Fitting an antibody Fv to a YqcC family protein

The surface that the antibody covered on its target, a YqcC family protein from Paraglaciecola, was formed by a loop, parts of neighbouring helices and a turn beyond one of them. It mixed proline rings and other hydrophobic side chains with charged groups. All structures and binding effects described here were computed, and none was measured.

Target sequence: MPRSYSEVEIQLEKLTENLQNTGLWSDKQPSQEAMASVVPFAVDTMPLENWLQFIFIPNMRELIKNKLPLPSKLKILPIAELSFVHVANKQFLLTNIRNIDELFDGELDE

Starting antibody: VH: DVQLQESGPSLVKPSQTLSLTCSVTGDSVSSDLWSWIRKFPGNRLEYMGFVYDDELPAYNPSLKSRISITRDTSKNQYYLDLNSVTTEDTATYYCANTYKGYWGQGTLVTVSA VL: DIVLTQSPATLSVTPGNSVSLSCRASQSVYKRLHWYQQKSHESPRLLIKYADERVSGIPSRFSGSGSGTDFTLSINSVETEDFGMYFCQQLYMFPYTFGGGTKLEIK

This is the structural model for those sequences.
Amino acid sequence: MPRSYSEVEIQLEKLTENLQNTGLWSDKQPSQEAMASVVPFAVDTMPLENWLQFIFIPNMRELIKNKLPLPSKLKILPIAELSFVHVANKQFLLTNIRNIDELFDGELDE
Amino acid sequence: DVQLQESGPSLVKPSQTLSLTCSVTGDSVSSDLWSWIRKFPGNRLEYMGFVYDDELPAYNPSLKSRISITRDTSKNQYYLDLNSVTTEDTATYYCANTYKGYWGQGTLVTVSA
Amino acid sequence: DIVLTQSPATLSVTPGNSVSLSCRASQSVYKRLHWYQQKSHESPRLLIKYADERVSGIPSRFSGSGSGTDFTLSINSVETEDFGMYFCQQLYMFPYTFGGGTKLEIK
């Protein structure tokens, strides 16, 4: 199924809720140096939950706000499964991340 | 059961490129984090970097101008290239997934003139 | 990089006695710390994952504790097969660094 801005926004709202419900939502933004990481998922400067909250969600919302093209691919689930091994109630969060990845895999098998 | 096996040369001359292959069975290199780690004489371990799905790999900053980690999903293999080696690169090289605790047997690579 | 400092560097013990090995991180890694055993001519063997979860198949005499910056691997009633090197690894922030190791040897 082609992804639409409204479908992506629904999943971003769920992602926000799931990060909050698992206790991974943070009050403290990472430093500007950390936010400028060029390493995948900023794994050198922040945990994955901070990357989701402070980089991924805002960037996606900016694209939606300005009617800009969304990324052609996303693959967050594998790193999320590794990063969230110890997270209580992680199944809703991981299902949400899978759904986000699938929105960007196109309409073929997923 | 997951198995990882390193292969490649045991002797490399200074300034050449060290190239190693990791063959993975029982799991897919197209998902998860697949890494290279080396152990120097004196038992110091260094995490060199990883490759991840369709993302760019991540490299230890101490190596990033010299290191390349790539994968071939059709062969279920991933690779290490380390350029411009010196004798200080002599080490036992492991392929690994340290989140899951999978390690290859290791291969000693000696860099010597 | 997060520095992991292991102490002591060498620990001599008579089989049957209990020991504790220390790993200290230069900043909090929460519980994202693994413990490995490596015997001569073998690859590292994961013993404890995430500070305190024993891996399936690892003898119950091994246990891990700690969070944040201070971590301990305990071996109750050391057996002769336990001698070798022990390493900690943090999985909080890339590069996922290792400690310098503790050599456990027979007294």

Antibody residues carry the prefix H: for the heavy chain or L: for the light chain and are numbered sequentially along each. Target residues have no prefix. Each mutant was built on, and compared with, the best design so far, called the template.

As a result of swapping H:tyrosine 52 to phenylalanine and H:tyrosine 99 to glutamine, predicted affinity decreased. In CDR-H2, H:Tyr52 had rested against Phe41, Pro78 and Ile79 and hydrogen-bonded to the backbone of Lys75 and Ile79. In CDR-H3, H:Tyr99 had covered Leu82. The mutant lacked a hydroxyl at one site and a ring at the other, but it could not be placed reliably on the target, and neither swap could be singled out.

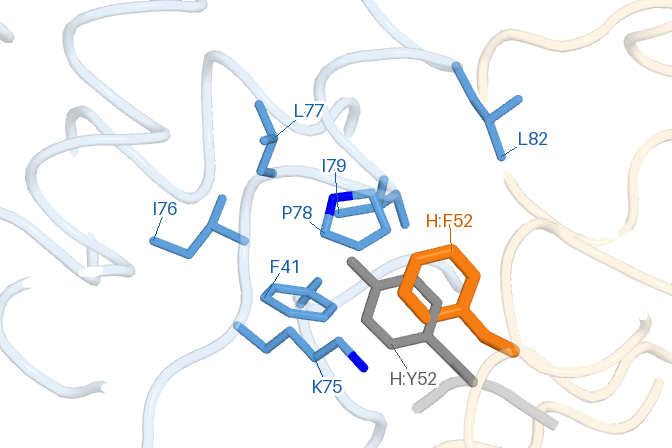
H:tyrosine 52 to phenylalanine near Phe41, Pro78 and Ile79, with the old side chain gray, the new one orange and target residues blue. Here and below, any dashes link polar atoms that lie close in one sampled model; the text counts only contacts that most of the models share.

With H:tyrosine 99 to arginine and L:methionine 93 to threonine, the antibody was predicted to bind less avidly. The first swap put a charge where a ring had met Leu82. The second shortened a CDR-L3 side chain that had lain along Asp44 and Thr45. Either could have cost packing, although no dependable complex emerged to show it.

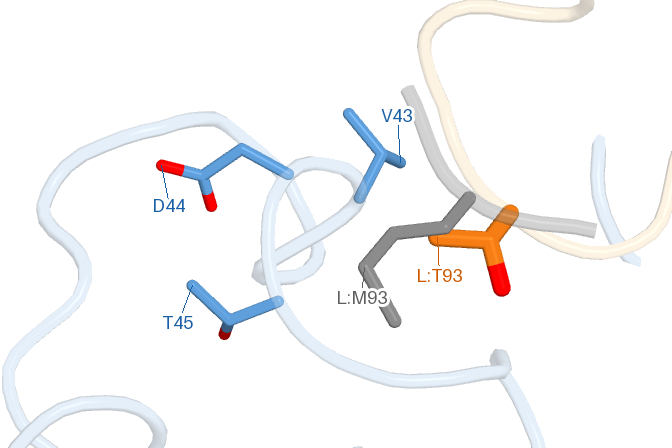
L:methionine 93 to threonine beside Val43, Asp44 and Thr45.

Carrying H:tyrosine 52 to phenylalanine and H:tyrosine 99 to isoleucine, the next mutant bound worse than the template in the model. Its position on the target was again uncertain. Isoleucine kept a hydrophobic partner for Leu82, but that did not rescue this pair of swaps. H:Tyr99 had never been changed alone, so its importance was only suggested.

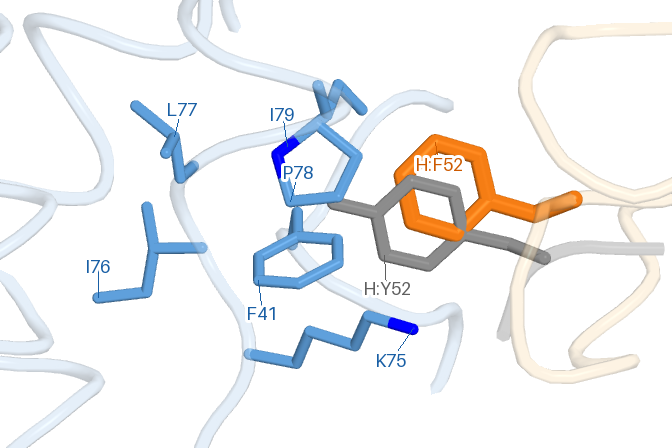
H:tyrosine 52 to phenylalanine among Phe41, Lys75, Pro78 and Ile79.

Swapping H:leucine 56 to isoleucine and H:proline 57 to lysine greatly strengthened the modelled interface. Both original CDR-H2 residues had only grazed Pro40. The antibody now shifted, and H:Ile56 settled against Pro40, Phe41 and Val43, while H:Lys57 brushed Val39 and Val43. H:Ala58 reached Asp44, and H:Tyr52 gave up its packing with Phe41 and Pro78 and its bond to Lys75.

The branched isoleucine plausibly fitted this hydrophobic loop better, and removing proline may have freed the antibody backbone to approach it. The credit could not be divided, and both swaps entered the template.

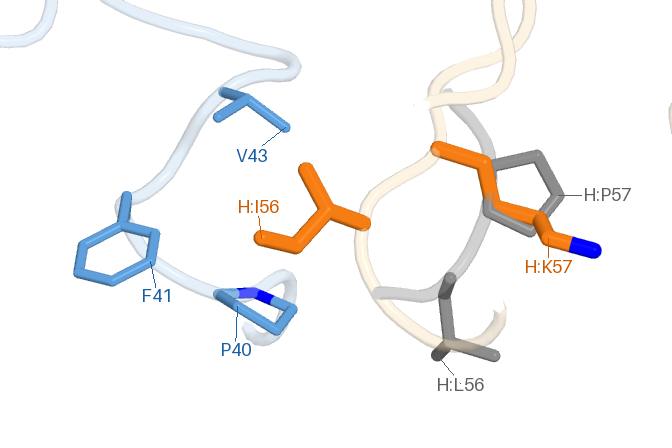
H:leucine 56 to isoleucine and H:proline 57 to lysine near Pro40, Phe41 and Val43, with the old antibody laid onto the new pose.

It appeared that L:arginine 32 to isoleucine left predicted affinity lower. This CDR-L1 arginine had formed a salt bridge with Glu49 while leaning on His86. Isoleucine kept the histidine contact but could not pair with a carboxylate, so the lost bridge was the likely cause.

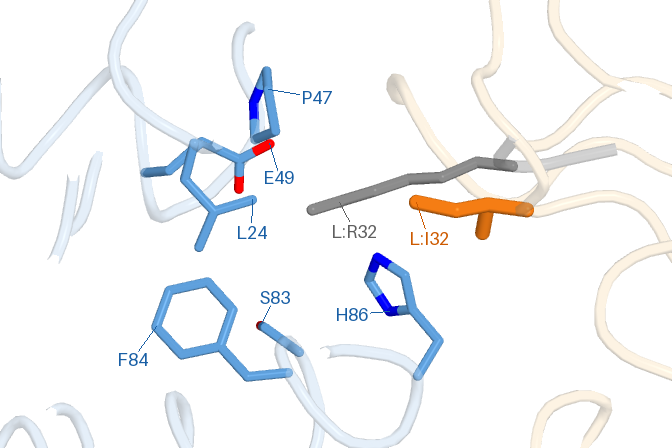
L:arginine 32 to isoleucine near Glu49 and His86.

As a result of H:serine 30 to threonine and H:serine 31 to asparagine, computed affinity increased. Neither CDR-H1 position touched the target consistently before or after, so the contacts did not explain the gain. Both swaps were carried into the template.

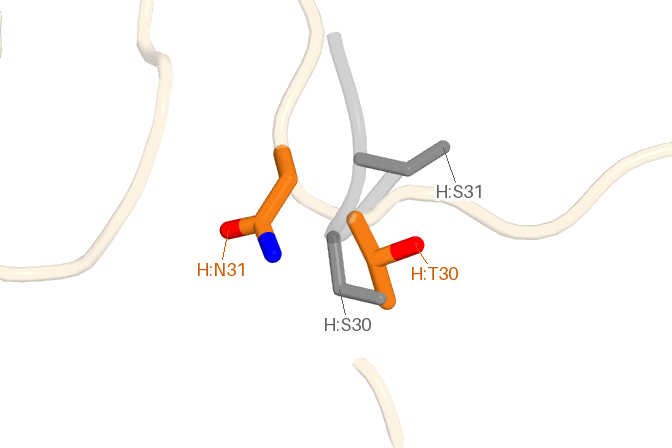
H:serine 30 to threonine and H:serine 31 to asparagine, with no target residue close enough to be drawn.

With H:tyrosine 52 to isoleucine, the antibody was expected to bind about as before. In this template the tyrosine lay across Pro78, Ile79 and Leu82 and bonded to the backbone of Ile79. Isoleucine met Lys75 and Pro78 instead, and the antibody moved. The backbone of H:Thr30 gained a hydrogen bond to Lys75 and H:Leu33 met Ile79, but H:Asp32 approached the like-charged Glu81. H:Ile56 also left Pro40 and Val43, and H:Ala58 left Asp44. Gains and losses seemed to cancel, and the tyrosine stayed.

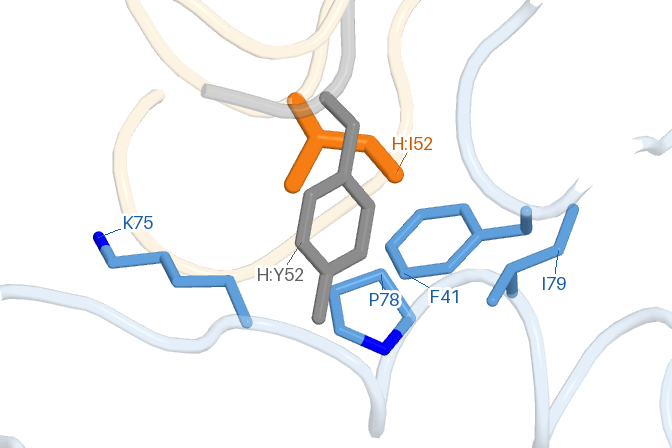
H:tyrosine 52 to isoleucine near Lys75, Pro78 and Ile79, with the old antibody laid onto the new pose.

Carrying H:tyrosine 52 to leucine, the antibody was predicted to bind worse than the template. Leucine touched only Ile79, losing Pro78, Leu82 and the hydrogen bond. It apparently covered less of the helix than a ring could, and it brought none of the compensating contacts seen with isoleucine.

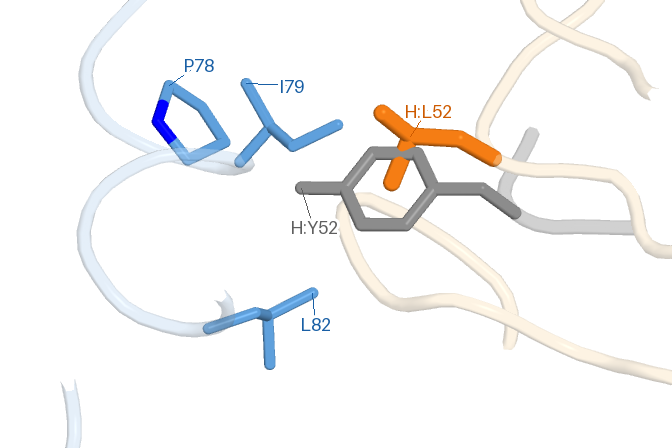
H:tyrosine 52 to leucine facing Pro78, Ile79 and Leu82.

The swap of L:tyrosine 50 to leucine severely weakened the computed interface. This CDR-L2 tyrosine had packed against His86, and without it no trustworthy binding arrangement was found. A flat aromatic face may suit the histidine ring better than a branched aliphatic group does.

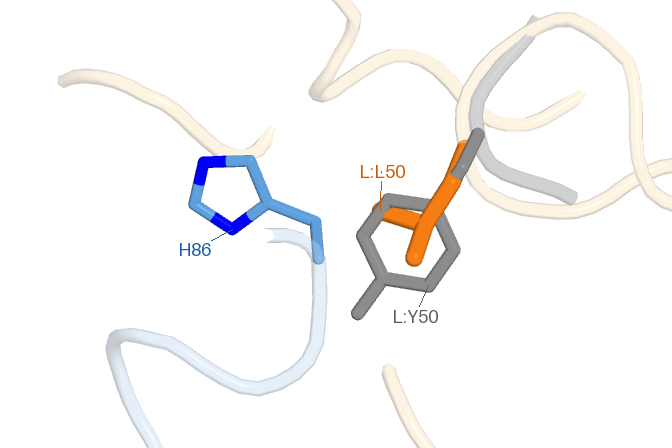
L:tyrosine 50 to leucine beside His86.

It seemed that L:tyrosine 50 to lysine, together with L:tyrosine 92 to phenylalanine, left predicted affinity far lower. The first put a flexible, charged chain in place of the ring beside His86. The second removed the hydroxyl from a CDR-L3 ring resting on Pro47. The mutant had no reliable placement. Position 50 was the more obvious suspect, given the leucine result, but the swap at 92 was not tested separately.

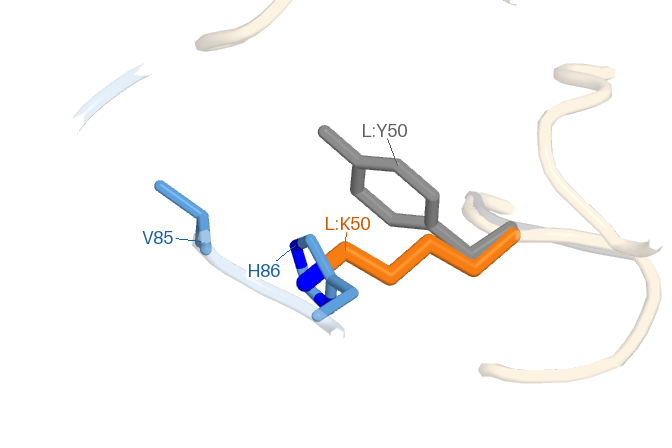
L:tyrosine 50 to lysine near Val85 and His86, with the mutant laid onto the template's pose.

As a result of H:aspartate 32 to phenylalanine and H:tyrosine 52 to leucine, modelled affinity fell sharply. H:Phe32 pressed on Leu82, which the CDR-H1 aspartate had hardly reached, while H:Leu52 held only Pro78. H:Asp53 gained a salt bridge with Lys75, L:Met93 met Thr45, and L:Phe94 made a backbone hydrogen bond with Val43. These additions evidently did not offset the reduced coverage at position 52, the departure of H:Ile56 from Pro40 and Val43, and that of H:Ala58 from Asp44.

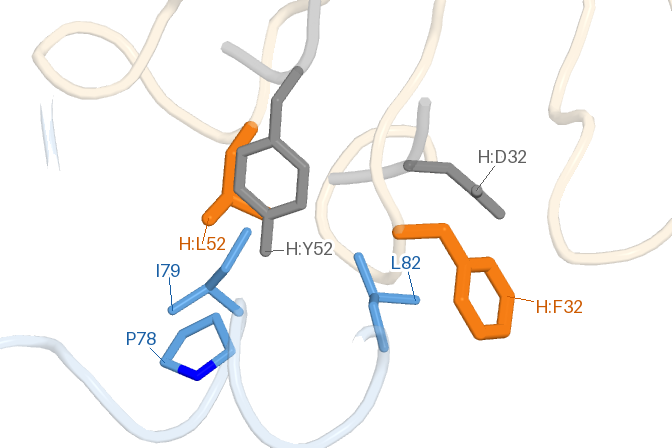
H:aspartate 32 to phenylalanine and H:tyrosine 52 to leucine near Pro78, Ile79 and Leu82.

With H:aspartate 32 to phenylalanine alone, the antibody was expected to bind far less avidly. A light touch on Leu82 gave way to a complex that could not be modelled with confidence. The swap was therefore damaging in itself, perhaps because a bulky ring crowded a site suited to a small polar residue.

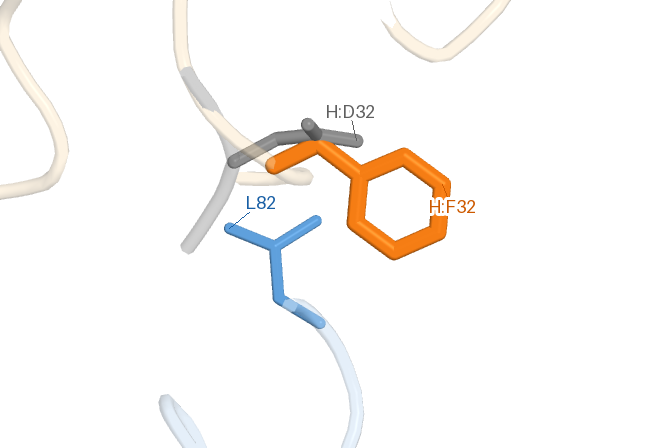
H:aspartate 32 to phenylalanine next to Leu82.

Carrying H:isoleucine 56 to phenylalanine, the antibody bound much worse than the template in the prediction. The ring kept Pro40 but lost Phe41 and Val43. As the antibody shifted, H:Ala58 left Asp44, although H:Asn31 reached Lys75 and H:Tyr52 recovered Phe41 and its bond to Lys75. The larger side chain apparently could not nestle into the loop as isoleucine had.

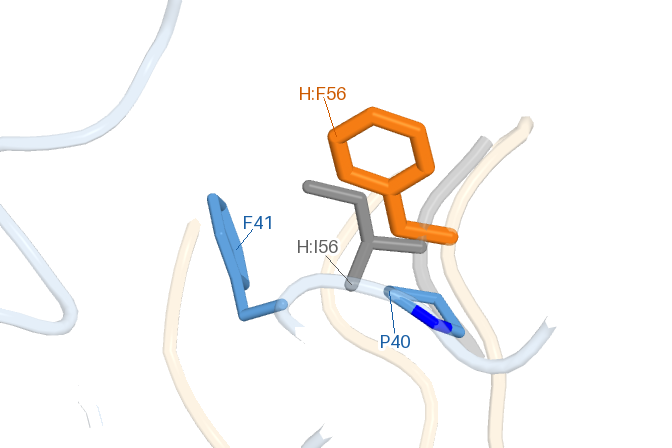
H:isoleucine 56 to phenylalanine near Pro40 and Phe41, with the old antibody laid onto the new pose.

Changing L:phenylalanine 94 to leucine greatly weakened the predicted interface. The CDR-L3 ring had lain against Asp44, and the mutant yielded no convincing complex. That modest contact did not readily account for so large a loss, though the ring may also have supported the surrounding antibody loops.

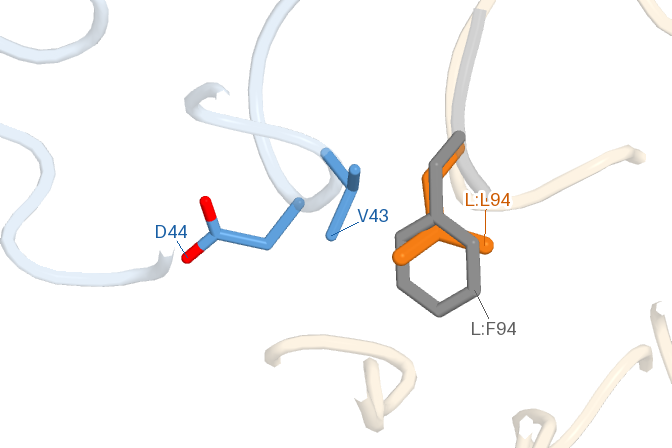
L:phenylalanine 94 to leucine near Val43 and Asp44, with the mutant laid onto the template's pose.

It appeared that H:isoleucine 56 to tryptophan, with L:glutamate 53 to asparagine, left computed affinity much lower. Tryptophan brought still more bulk to Pro40, Phe41 and Val43, while asparagine replaced a CDR-L2 carboxylate that had hydrogen-bonded to His86. The binding geometry was unresolved. Crowding at position 56 would agree with the phenylalanine result, but either swap could have contributed.

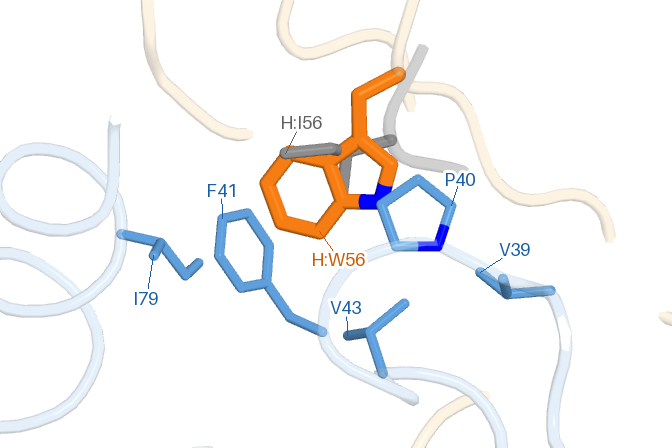
H:isoleucine 56 to tryptophan among Val39, Pro40, Phe41, Val43 and Ile79.

As a result of H:tyrosine 52 to phenylalanine, made this time on its own, predicted affinity increased. The ring still spanned Pro78, Ile79 and Leu82, and only the hydrogen bond to Ile79 disappeared. Burying a hydroxyl means stripping it of water, and here the bond may not have repaid that cost. The swap joined the template. Its earlier appearances had involved both a different template and the loss of H:Tyr99, so they had been a poor guide to its own effect.

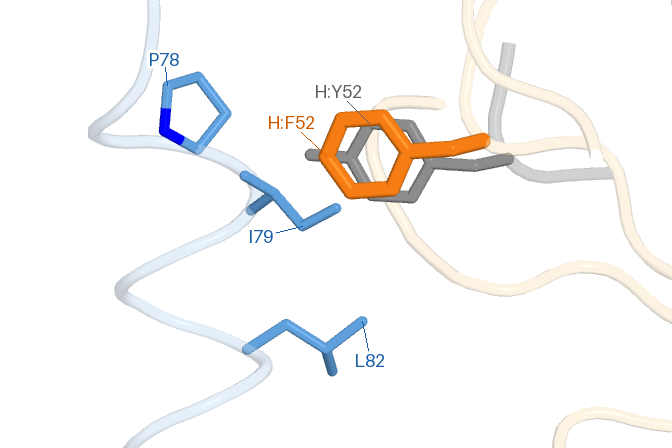
H:tyrosine 52 to phenylalanine against Pro78, Ile79 and Leu82.

With H:aspartate 32 to asparagine and H:lysine 57 to arginine, the antibody was predicted to bind much as before. Position 32 still just reached Leu82, and position 57 still skimmed Val39 and Val43. Conservative swaps at these marginal contacts seemed to be tolerated, at least together, and the template was left unchanged.

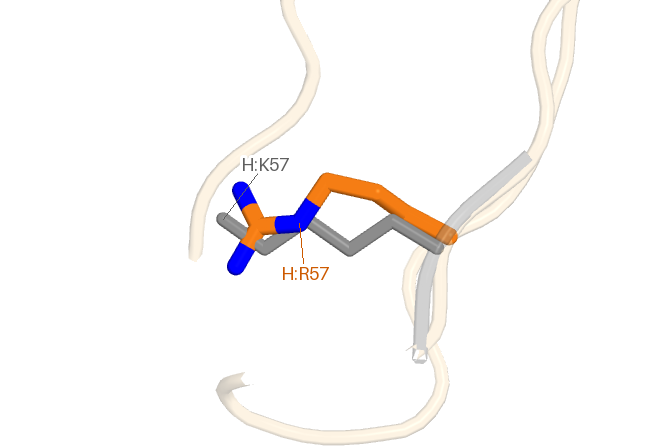
H:aspartate 32 to asparagine is omitted from this view of H:lysine 57 to arginine, in which no target residue is close enough to be drawn.

Carrying L:tyrosine 50 to leucine, now in the template containing H:Phe52, the antibody was expected to bind worse. This time leucine retained the tyrosine's contacts with Val85 and His86, and H:Tyr99 also reached Val85. The list of partners thus did not explain the loss. It was milder than before, but again suggested that a ring fitted this site more closely.

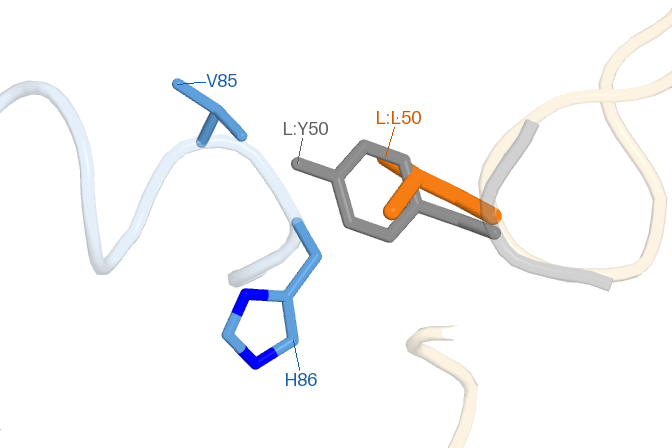
L:tyrosine 50 to leucine beside Val85 and His86.

The best design overall carried H:Thr30, H:Asn31, H:Phe52, H:Ile56 and H:Lys57, with the light chain unchanged. It was predicted to bind far better than the starting antibody, and its interface was modelled with moderate confidence.

Final antibody: VH: DVQLQESGPSLVKPSQTLSLTCSVTGDSVTNDLWSWIRKFPGNRLEYMGFVFDDEIKAYNPSLKSRISITRDTSKNQYYLDLNSVTTEDTATYYCANTYKGYWGQGTLVTVSA VL: DIVLTQSPATLSVTPGNSVSLSCRASQSVYKRLHWYQQKSHESPRLLIKYADERVSGIPSRFSGSGSGTDFTLSINSVETEDFGMYFCQQLYMFPYTFGGGTKLEIK

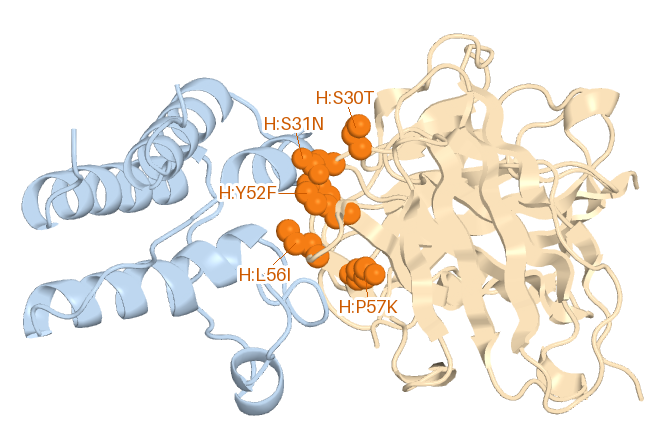
The final complex, with the target pale blue, the antibody pale orange and side chains that differ from the start shown as orange spheres.

For this target, the predictions favored close hydrophobic coverage of both the loop and the helix. Pro40, Phe41 and Val43 were best served by a compact, branched isoleucine at H:56, introduced with lysine in place of proline at H:57. Pro78, Ile79 and Leu82 were best spanned by phenylalanine at H:52, with H:Asn31 on Pro78 and H:Leu33 and H:Tyr99 on Leu82. On the light chain, they favored a positive L:Arg32 opposite Glu49 and aromatic rings at L:50, against Val85 and His86, and at L:94, against Asp44. H:Phe50 on Val43, H:Ala58 on Asp44 and L:Tyr92 on Pro47 completed the interface. The predictions argued against bulky rings at H:32 and H:56, against leucine at H:52, L:50 or L:94, against giving up the salt bridge and, less certainly, against replacing H:Tyr99.